A protein surface crowded with arginine and lysine poses an awkward chemical problem. A binder has to accommodate the positive charges while also covering the greasy stems of those side chains and the hydrophobic residues between them. The target here, small ribosomal subunit protein bS20 from Chloroflexota, presented such a surface, mostly on helices.

The target sequence was: MPSKKSHRVSVRRNLRNAPLRTKAKNLITSARTAIESNDLDNAQELVQNAVSALDKAAKKGAVHKSNASRRKSRIMTQLAEAKKGQ

The starting design, a 92-residue minibinder, was: MKLSKEEARFYYRIDYLLSEAYDHFMDPPEERAKAAEKFEREVEKLIKESPLSKEEIVRLMKALSERVKREGIPTDPGIDESFEEFIERLSQ

Structure prediction before any mutation:
Amino acid sequence: MPSKKSHRVSVRRNLRNAPLRTKAKNLITSARTAIESNDLDNAQELVQNAVSALDKAAKKGAVHKSNASRRKSRIMTQLAEAKKGQ
Amino acid sequence: MKLSKEEARFYYRIDYLLSEAYDHFMDPPEERAKAAEKFEREVEKLIKESPLSKEEIVRLMKALSERVKREGIPTDPGIDESFEEFIERLSQ
Repeated sequence: MPSKKSHRVSVRRNLRNAPLRTKAKNLITSARTAIESNDLDNAQELVQNAVSALDKAAKKGAVHKSNASRRKSRIMTQLAEAKKGQ
Repeated sequence: MKLSKEEARFYYRIDYLLSEAYDHFMDPPEERAKAAEKFEREVEKLIKESPLSKEEIVRLMKALSERVKREGIPTDPGIDESFEEFIERLSQ
């Protein structure tokens, strides 16, 4: 079992990181919803915001850098595919 | 892989759920357990609400599982096991 001190450090780290992950998650959800609704002008801006939030979360250590890159690639690809279907 | 509109909706939504669950890999055990429970609940809901057949869902989930392995990103063994259990159960 981890010590009380080790557990408290983990809890503080989670409290710091959770808002960054939640912001990125909410922006990804907004971007995905706009793409699925074919609101592509709005989706372009929302994807840019999601990418920025993922980059910030990765820089702060809240999200693994490679997972942030994967998530950015997914949302950017989803937008690109939706634009080709116009 | 060429996906219909409904296939793409399912595929990307599952992928986003995986990404969210993997964010917790380095968290304390209690946070990882909550993330796994949420992941399982959300995947079950997505499968139940999908207009896709079981065969279509299995094909997409297997394709995603193989893609994640090729990408070589950090994953969570518990999440990976849960995902494969969904595939196995749906394949029955």

All structures and changes in binding described here were computed, not measured. Each step mutated the parent sequence, meaning the best design up to that point, and only improvements were carried forward.

The first step made H24D in the binder's first helix. Versus the parent sequence, this variant was predicted to be the weaker binder. H24 had only grazed the target's R21. An aspartate near an arginine looks attractive on paper, but the variant could not be placed reliably on the target, so no new contacts were available to explain the loss.

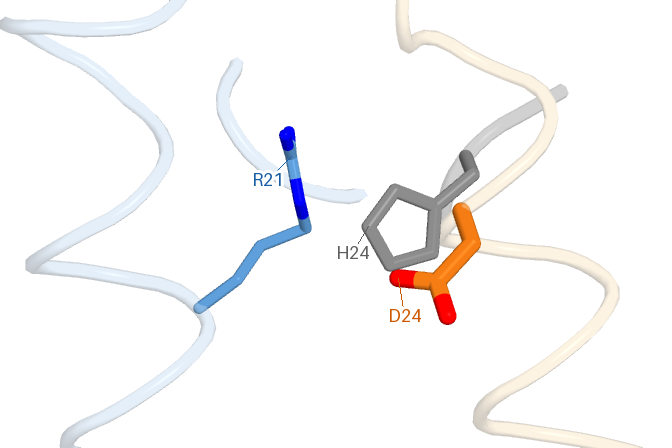
H24D beside the target's R21, with the old side chain in gray, the new one in orange and target residues in blue. Dashes in these pictures mark polar contacts in a single prediction; the text follows the consensus of the predictions, so the two can differ.

Next came R13E in the first helix and E30P in the second. When the binder took on both, its predicted engagement with the target was impaired. The binder's R13 had rested against the target's R32, despite their like charges, and formed a salt bridge with the target's E36, while E30 had brushed the target's H7. The variant had no dependable bound model. Glutamate may have repelled E36, or proline may have disturbed its helix, but the effects could not be separated.

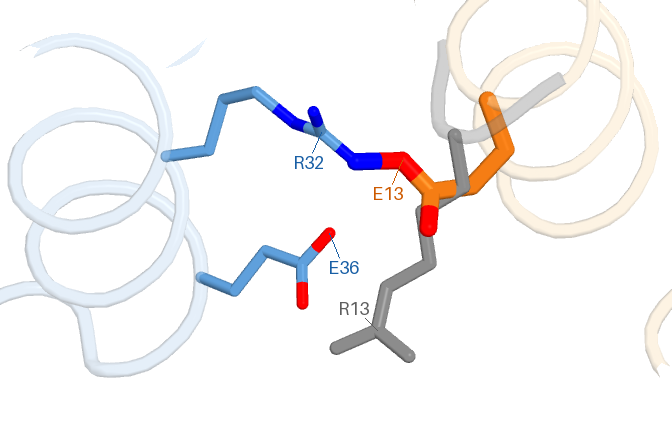
R13E with the target's R32 and E36.

The third step paired Y11F with H24Y, both in the first helix. This variant was predicted to gain affinity, and it became the parent sequence. Position 11 made no consistent target contact before or after, and Y24 skimmed the target's R21 much as histidine had. The contacts did not explain the gain, and neither mutation could take the credit alone.

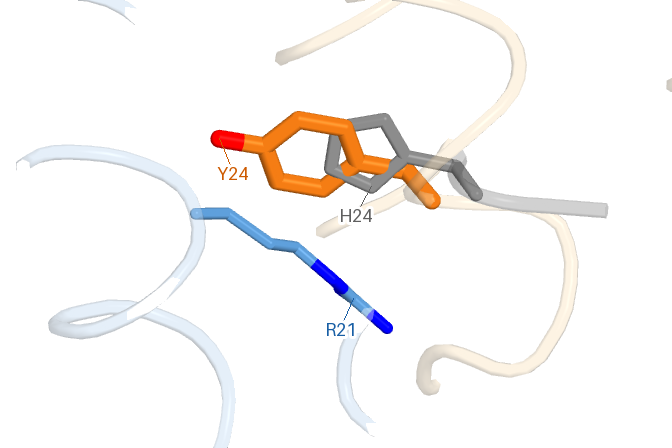
H24Y next to the target's R21.

The following step made D23S in the same helix. Given this mutation, predicted binding dropped sharply. D23 had formed a salt bridge with the target's R71, a hydrogen bond with N67 and a backbone hydrogen bond with R21, and had lain against R21 and V63. With serine, no convincing complex emerged, which suggested that this parent sequence relied on the aspartate's charge or contacts.

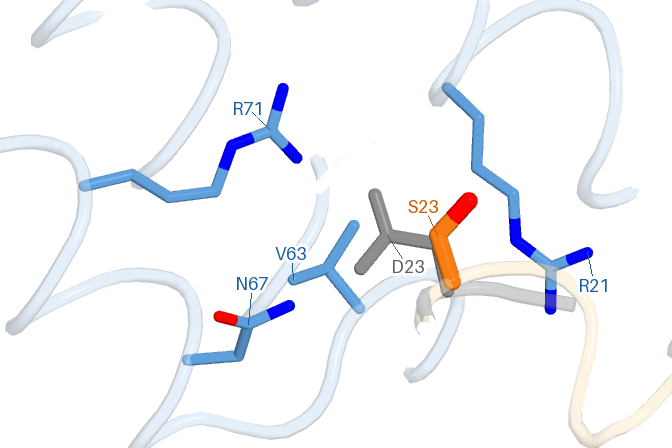
D23S laid onto the earlier design's pose, with the target's R21, V63, N67 and R71.

In the variant carrying Y12L, also in the first helix, modelled recognition of the target was far poorer. Y12 had leaned on the target's R74 and Q78 and hydrogen-bonded to its E81. Leucine is hydrophobic but offers neither a flat ring nor a hydroxyl. Either loss could have mattered, although the variant's placement was too uncertain to tell.

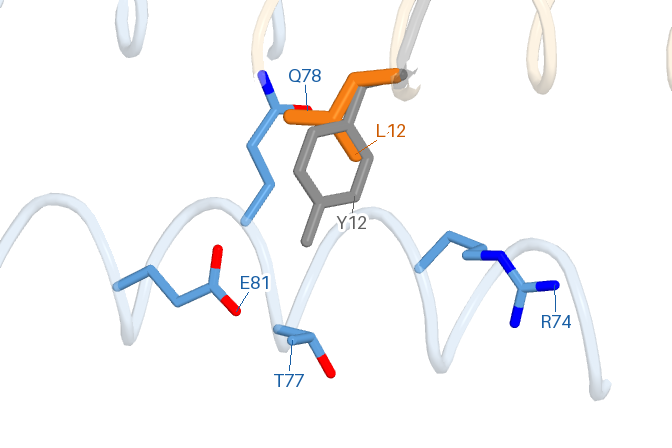
Y12L superimposed on the earlier design's pose, with the target's R74, T77, Q78 and E81.

Another step at that position made Y12R. With arginine present, the binder's hold was predicted to loosen greatly, and again no bound arrangement was trustworthy. Arginine could in principle pair with the target's E81, but it would also bring positive charge toward R74. Together with the leucine result, this suggested that tyrosine's shape mattered here.

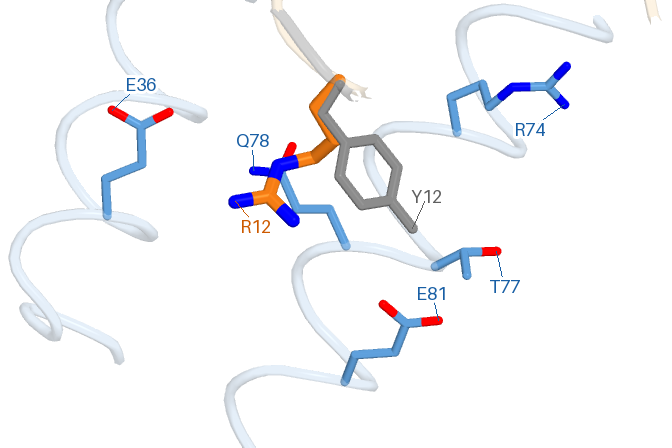
Y12R laid onto the earlier design's pose, with the target's E36, R74, T77, Q78 and E81.

P74Y changed the binder loop after the third helix. Compared with the parent sequence, this variant was computed to be a much weaker binder. The proline had sat against the target's H64, whereas the tyrosine variant found no well-defined position. Proline is compact and restricts the backbone, so a large aromatic replacement may have crowded the contact or relaxed the loop.

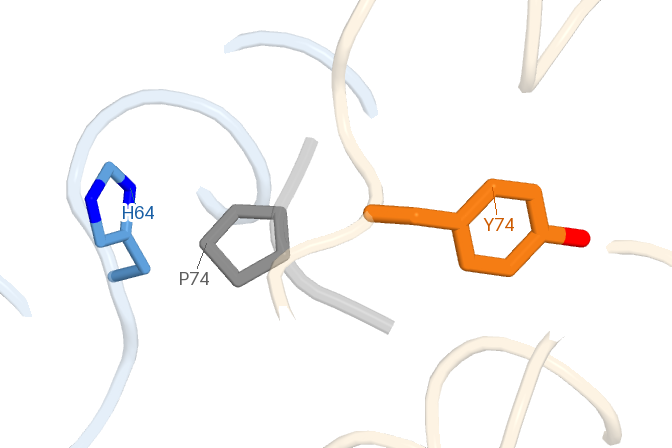
P74Y overlaid on the earlier design's pose, beside the target's H64.

R67E reversed a charge in the binder's third helix. Once the binder took it on, its predicted engagement was enhanced. R67 had pressed against the target's R74, positive against positive, while E67 formed salt bridges with the target's R70 and R74. Turning repulsion into attraction was the likely benefit.

Elsewhere, the binder's Y16 and Y24 settled against the target's R74 and R21, respectively. The binder's S19 and D23 lost their hydrogen bonds to the target's N67, and its E71 lost a salt bridge to R74. R67E joined the parent sequence.

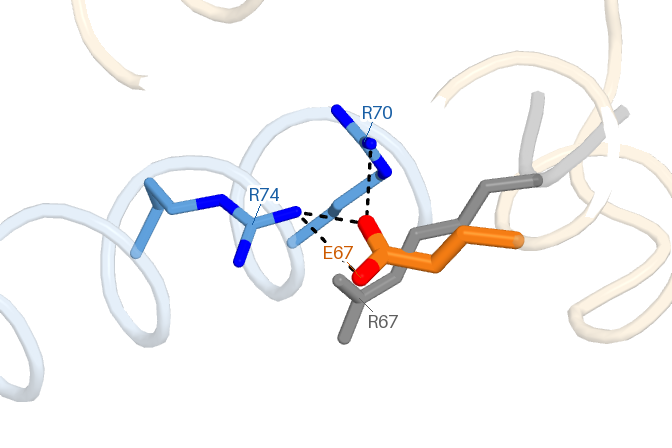
R67E with the target's R70 and R74.

The next mutation was P28L, in the loop after the first helix. This variant was expected to lose a great deal of affinity. P28 had lightly touched the target's S10 and N14, and leucine packed more fully on N14. Other contacts appeared, including a salt bridge from the binder's E20 to the target's K25, although Y24 came away from the target's R21. Those changes hardly explained so large a loss; perhaps the loop needed proline's stiffness.

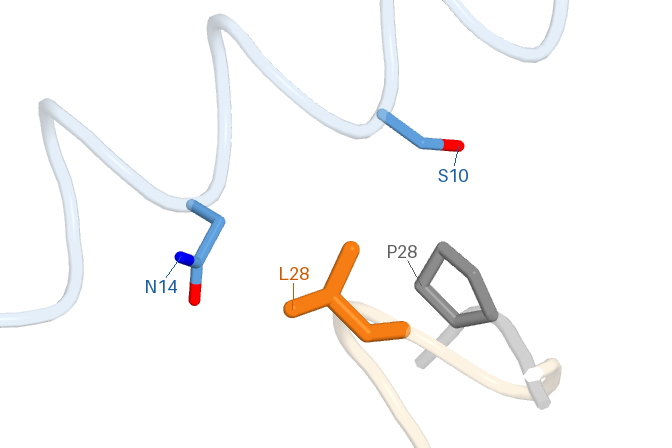
P28L near the target's S10 and N14.

F11W enlarged an aromatic residue in the first helix. With this mutation, computed binding stayed about level. Both rings only brushed the target's R74, and the binder's Y24 lost its packing against the target's R21. The larger ring seemed to have little to offer at this edge of the interface, and F11 stayed.

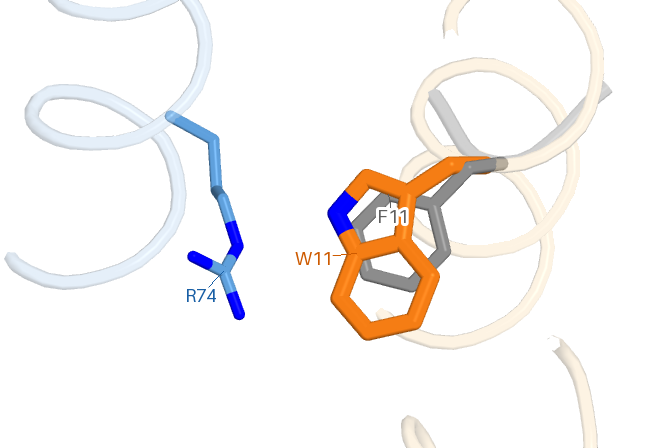
F11W beside the target's R74.

D23S was then tried on the parent sequence that now carried E67. In this variant, predicted recognition of the target was better, and the mutation was kept. Aspartate's salt bridge to the target's R71, backbone hydrogen bond to R21 and packing on V63 gave way to faint contacts with those residues, A62 and N67. The binder's S19 regained its backbone hydrogen bond to the target's N67, while its I73 stopped packing on the target's R70.

The same mutation had been very costly before R67E, the only difference between the two backgrounds. Possibly the new salt bridges made the charge at position 23 dispensable, letting a smaller residue seat the helix better. A mutation's value depended on the sequence around it.

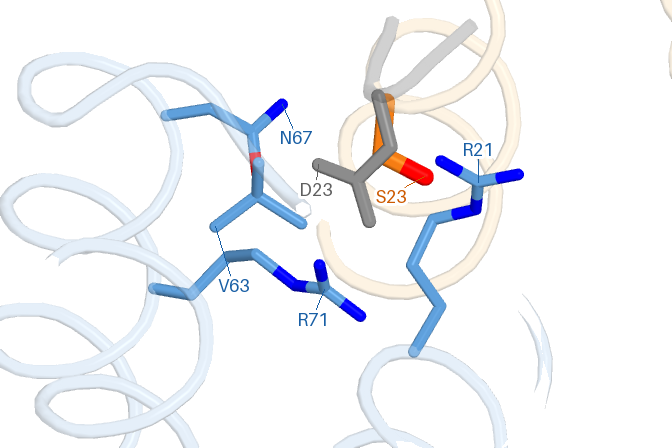
D23S among the target's R21, V63, N67 and R71.

The next step combined E20D in the first helix with E67W in the third. With both present, the binder's hold was predicted to loosen markedly. E20 had lain against the target's K25, and E67 had bridged its R70 and R74. The variant gave no reliable complex. Tryptophan cannot form salt bridges, which made it a suspect, but this step alone could not assign blame.

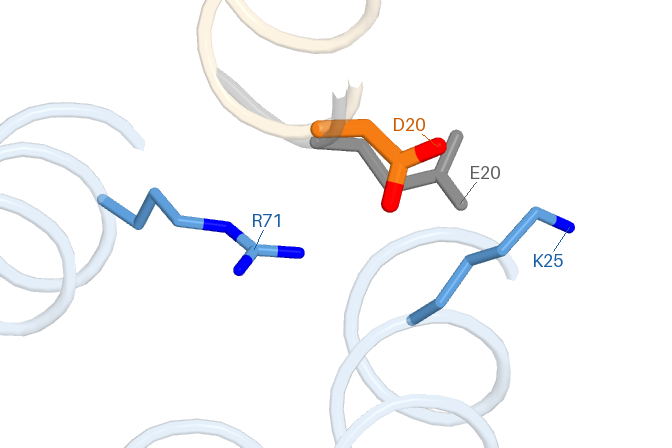
E20D laid onto the earlier design's pose, with the target's K25 and R71.

E20D was then made by itself. Versus the parent sequence, this variant was predicted to be about as good a binder. Aspartate still met the target's K25 and added a salt bridge to R71, without clear benefit, so E20 remained. The result pointed to E67W as the main cause of the preceding loss.

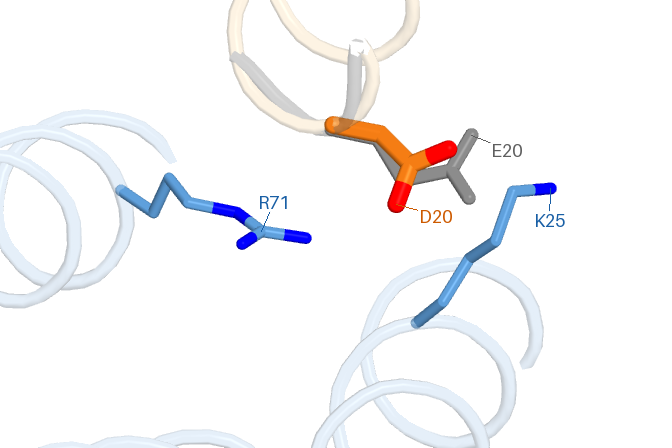
E20D with the target's K25 and R71.

When the binder took on S23N in its first helix, its modelled engagement was severely impaired. Where serine had made only glancing contacts, asparagine packed on the target's V63, hydrogen-bonded to N67 and made a backbone hydrogen bond to R21. The binder's E20 and D27 gained polar contacts too. However, its Y16 and F25 lost their packing on the target's Q78 and H64, and S19 lost its backbone bond to N67. In this background, a residue larger than serine may have made its own contacts at its neighbours' expense.

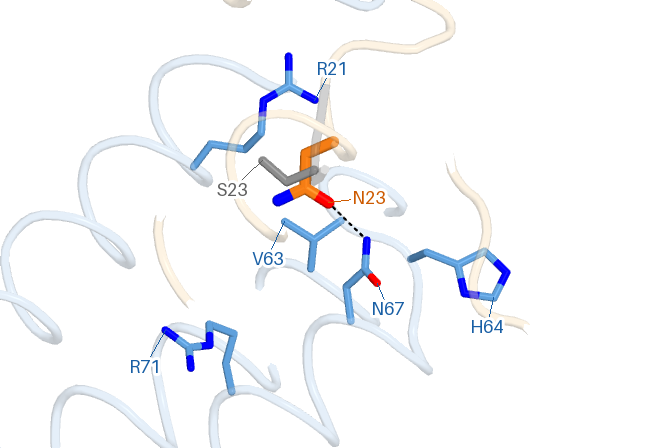
S23N with the target's R21, V63, H64, N67 and R71.

D27Q removed a charge from the loop after the first helix. The variant was expected to keep roughly the affinity of the parent sequence. Aspartate's salt bridge with the target's R21 was replaced by glutamine packing against the same arginine, suggesting that this charge pair was not essential. D27 was retained.

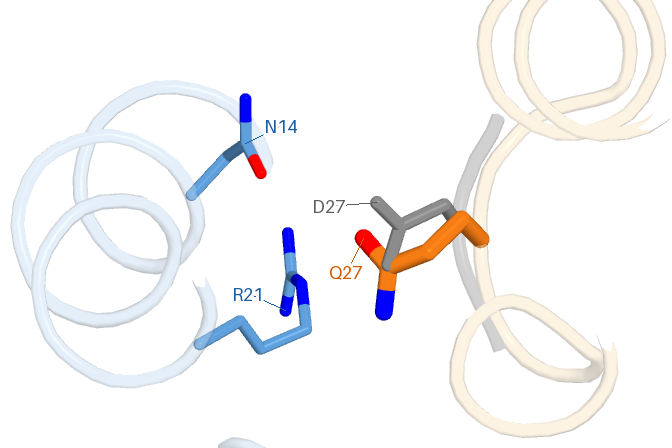
D27Q near the target's N14 and R21.

R13N in the first helix came together with V68L in the third. Given these mutations, predicted binding dropped steeply. N13 hydrogen-bonded to the target's R32, ending the like-charge contact but giving up the salt bridge with E36. L68 packed against the target's R70, which valine had scarcely reached, and the binder's Y12, Y16 and D27 gained hydrogen bonds. The lost salt bridge or the extra bulk could have outweighed those additions, but neither mutation was tested alone.

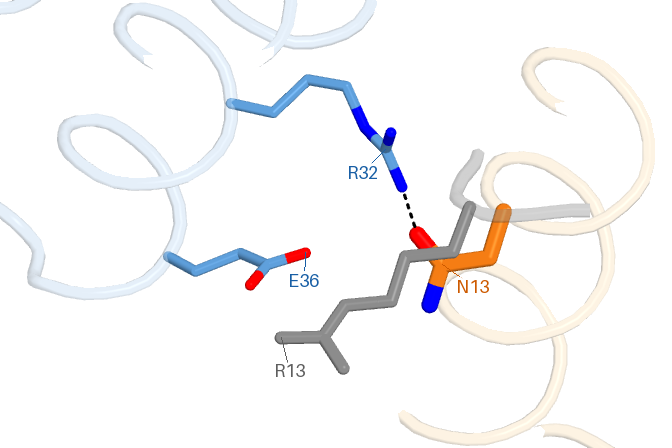
R13N with the target's R32 and E36.

In the variant with L64R, in the third helix, computed recognition was much poorer. L64 had made only slight contact with the target's R70 and R74, and the variant had no credible placement. Arginine probably brought unwelcome positive charge to that patch, although losing leucine could also have disturbed the binder's own packing.

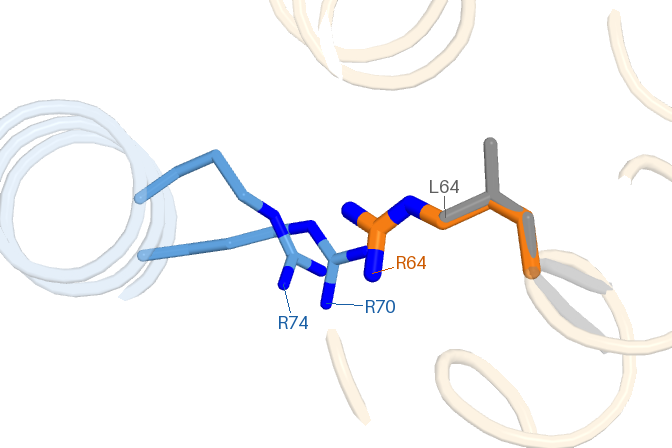
L64R superimposed on the earlier design's pose, with the target's R70 and R74.

V68W changed the same helix one turn further along. With tryptophan there, the binder's hold was expected to loosen. W68 lay against the target's R70 more fully than valine had, and the binder's Y16, D27 and I73 gained contacts, but its D15 stopped packing on the target's R74. As may have happened with leucine, added bulk could have disturbed the fit around these arginines.

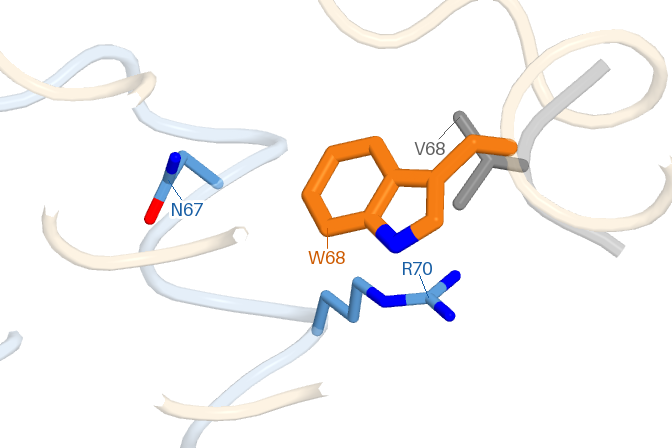
V68W beside the target's N67 and R70.

M26Q altered the loop after the first helix. Against the parent sequence, this variant was predicted to bind about equally well. Methionine had skimmed the target's G61 and H64, whereas glutamine just reached the target's R13. Neither seemed to contribute much, and M26 stayed.

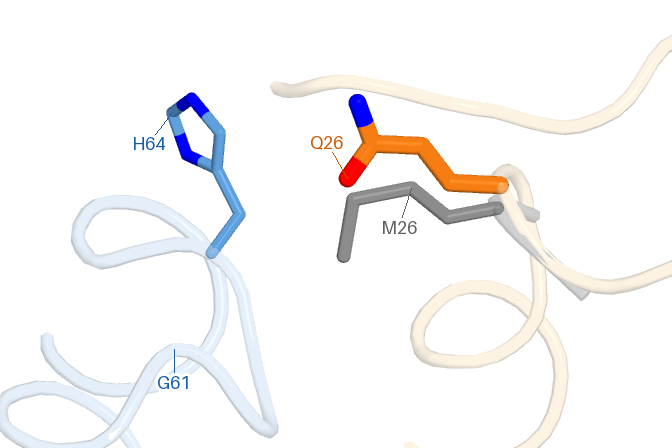
M26Q with the target's G61 and H64.

The best design overall carried Y11F, D23S, H24Y and R67E. It was predicted to bind far better than the starting design, and its interface was modelled with confidence.

Its sequence was: MKLSKEEARFFYRIDYLLSEAYSYFMDPPEERAKAAEKFEREVEKLIKESPLSKEEIVRLMKALSEEVKREGIPTDPGIDESFEEFIERLSQ

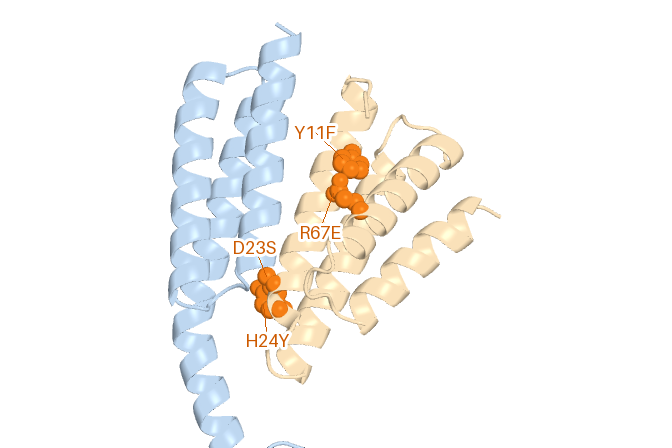
The whole final complex, with the target in pale blue, the binder in pale orange and the side chains that differ from the start as orange spheres.

The predictions favored a binder that met the target's R70 and R74 with acidic side chains. D15 and E67 bridged both arginines, and E71 paired with R70, while arginine at binder position 12, 64 or 67 was disfavored. Positive charge had its place opposite the target's E36, where the binder's R9 and R13 formed salt bridges.

Rings supplied much of the packing. The binder's Y12 lay on the target's R74 and Q78 and tolerated neither replacement tried, and Y16, which was never varied, spanned I28, R32, R74, I75 and Q78. Y24 covered the target's R21, and F25 and P74 met its H64. Position 23 did best with a small serine, but only once E67 was present, and positions 11, 20, 26 and 27 allowed some variation.

The predictions also favored keeping the binder's loop prolines at 28 and 74, leucine at 64 and a compact valine at 68. Enlarging a side chain just to add contacts was best avoided, since several variants that touched the target more closely at the mutated position were predicted to bind it less well.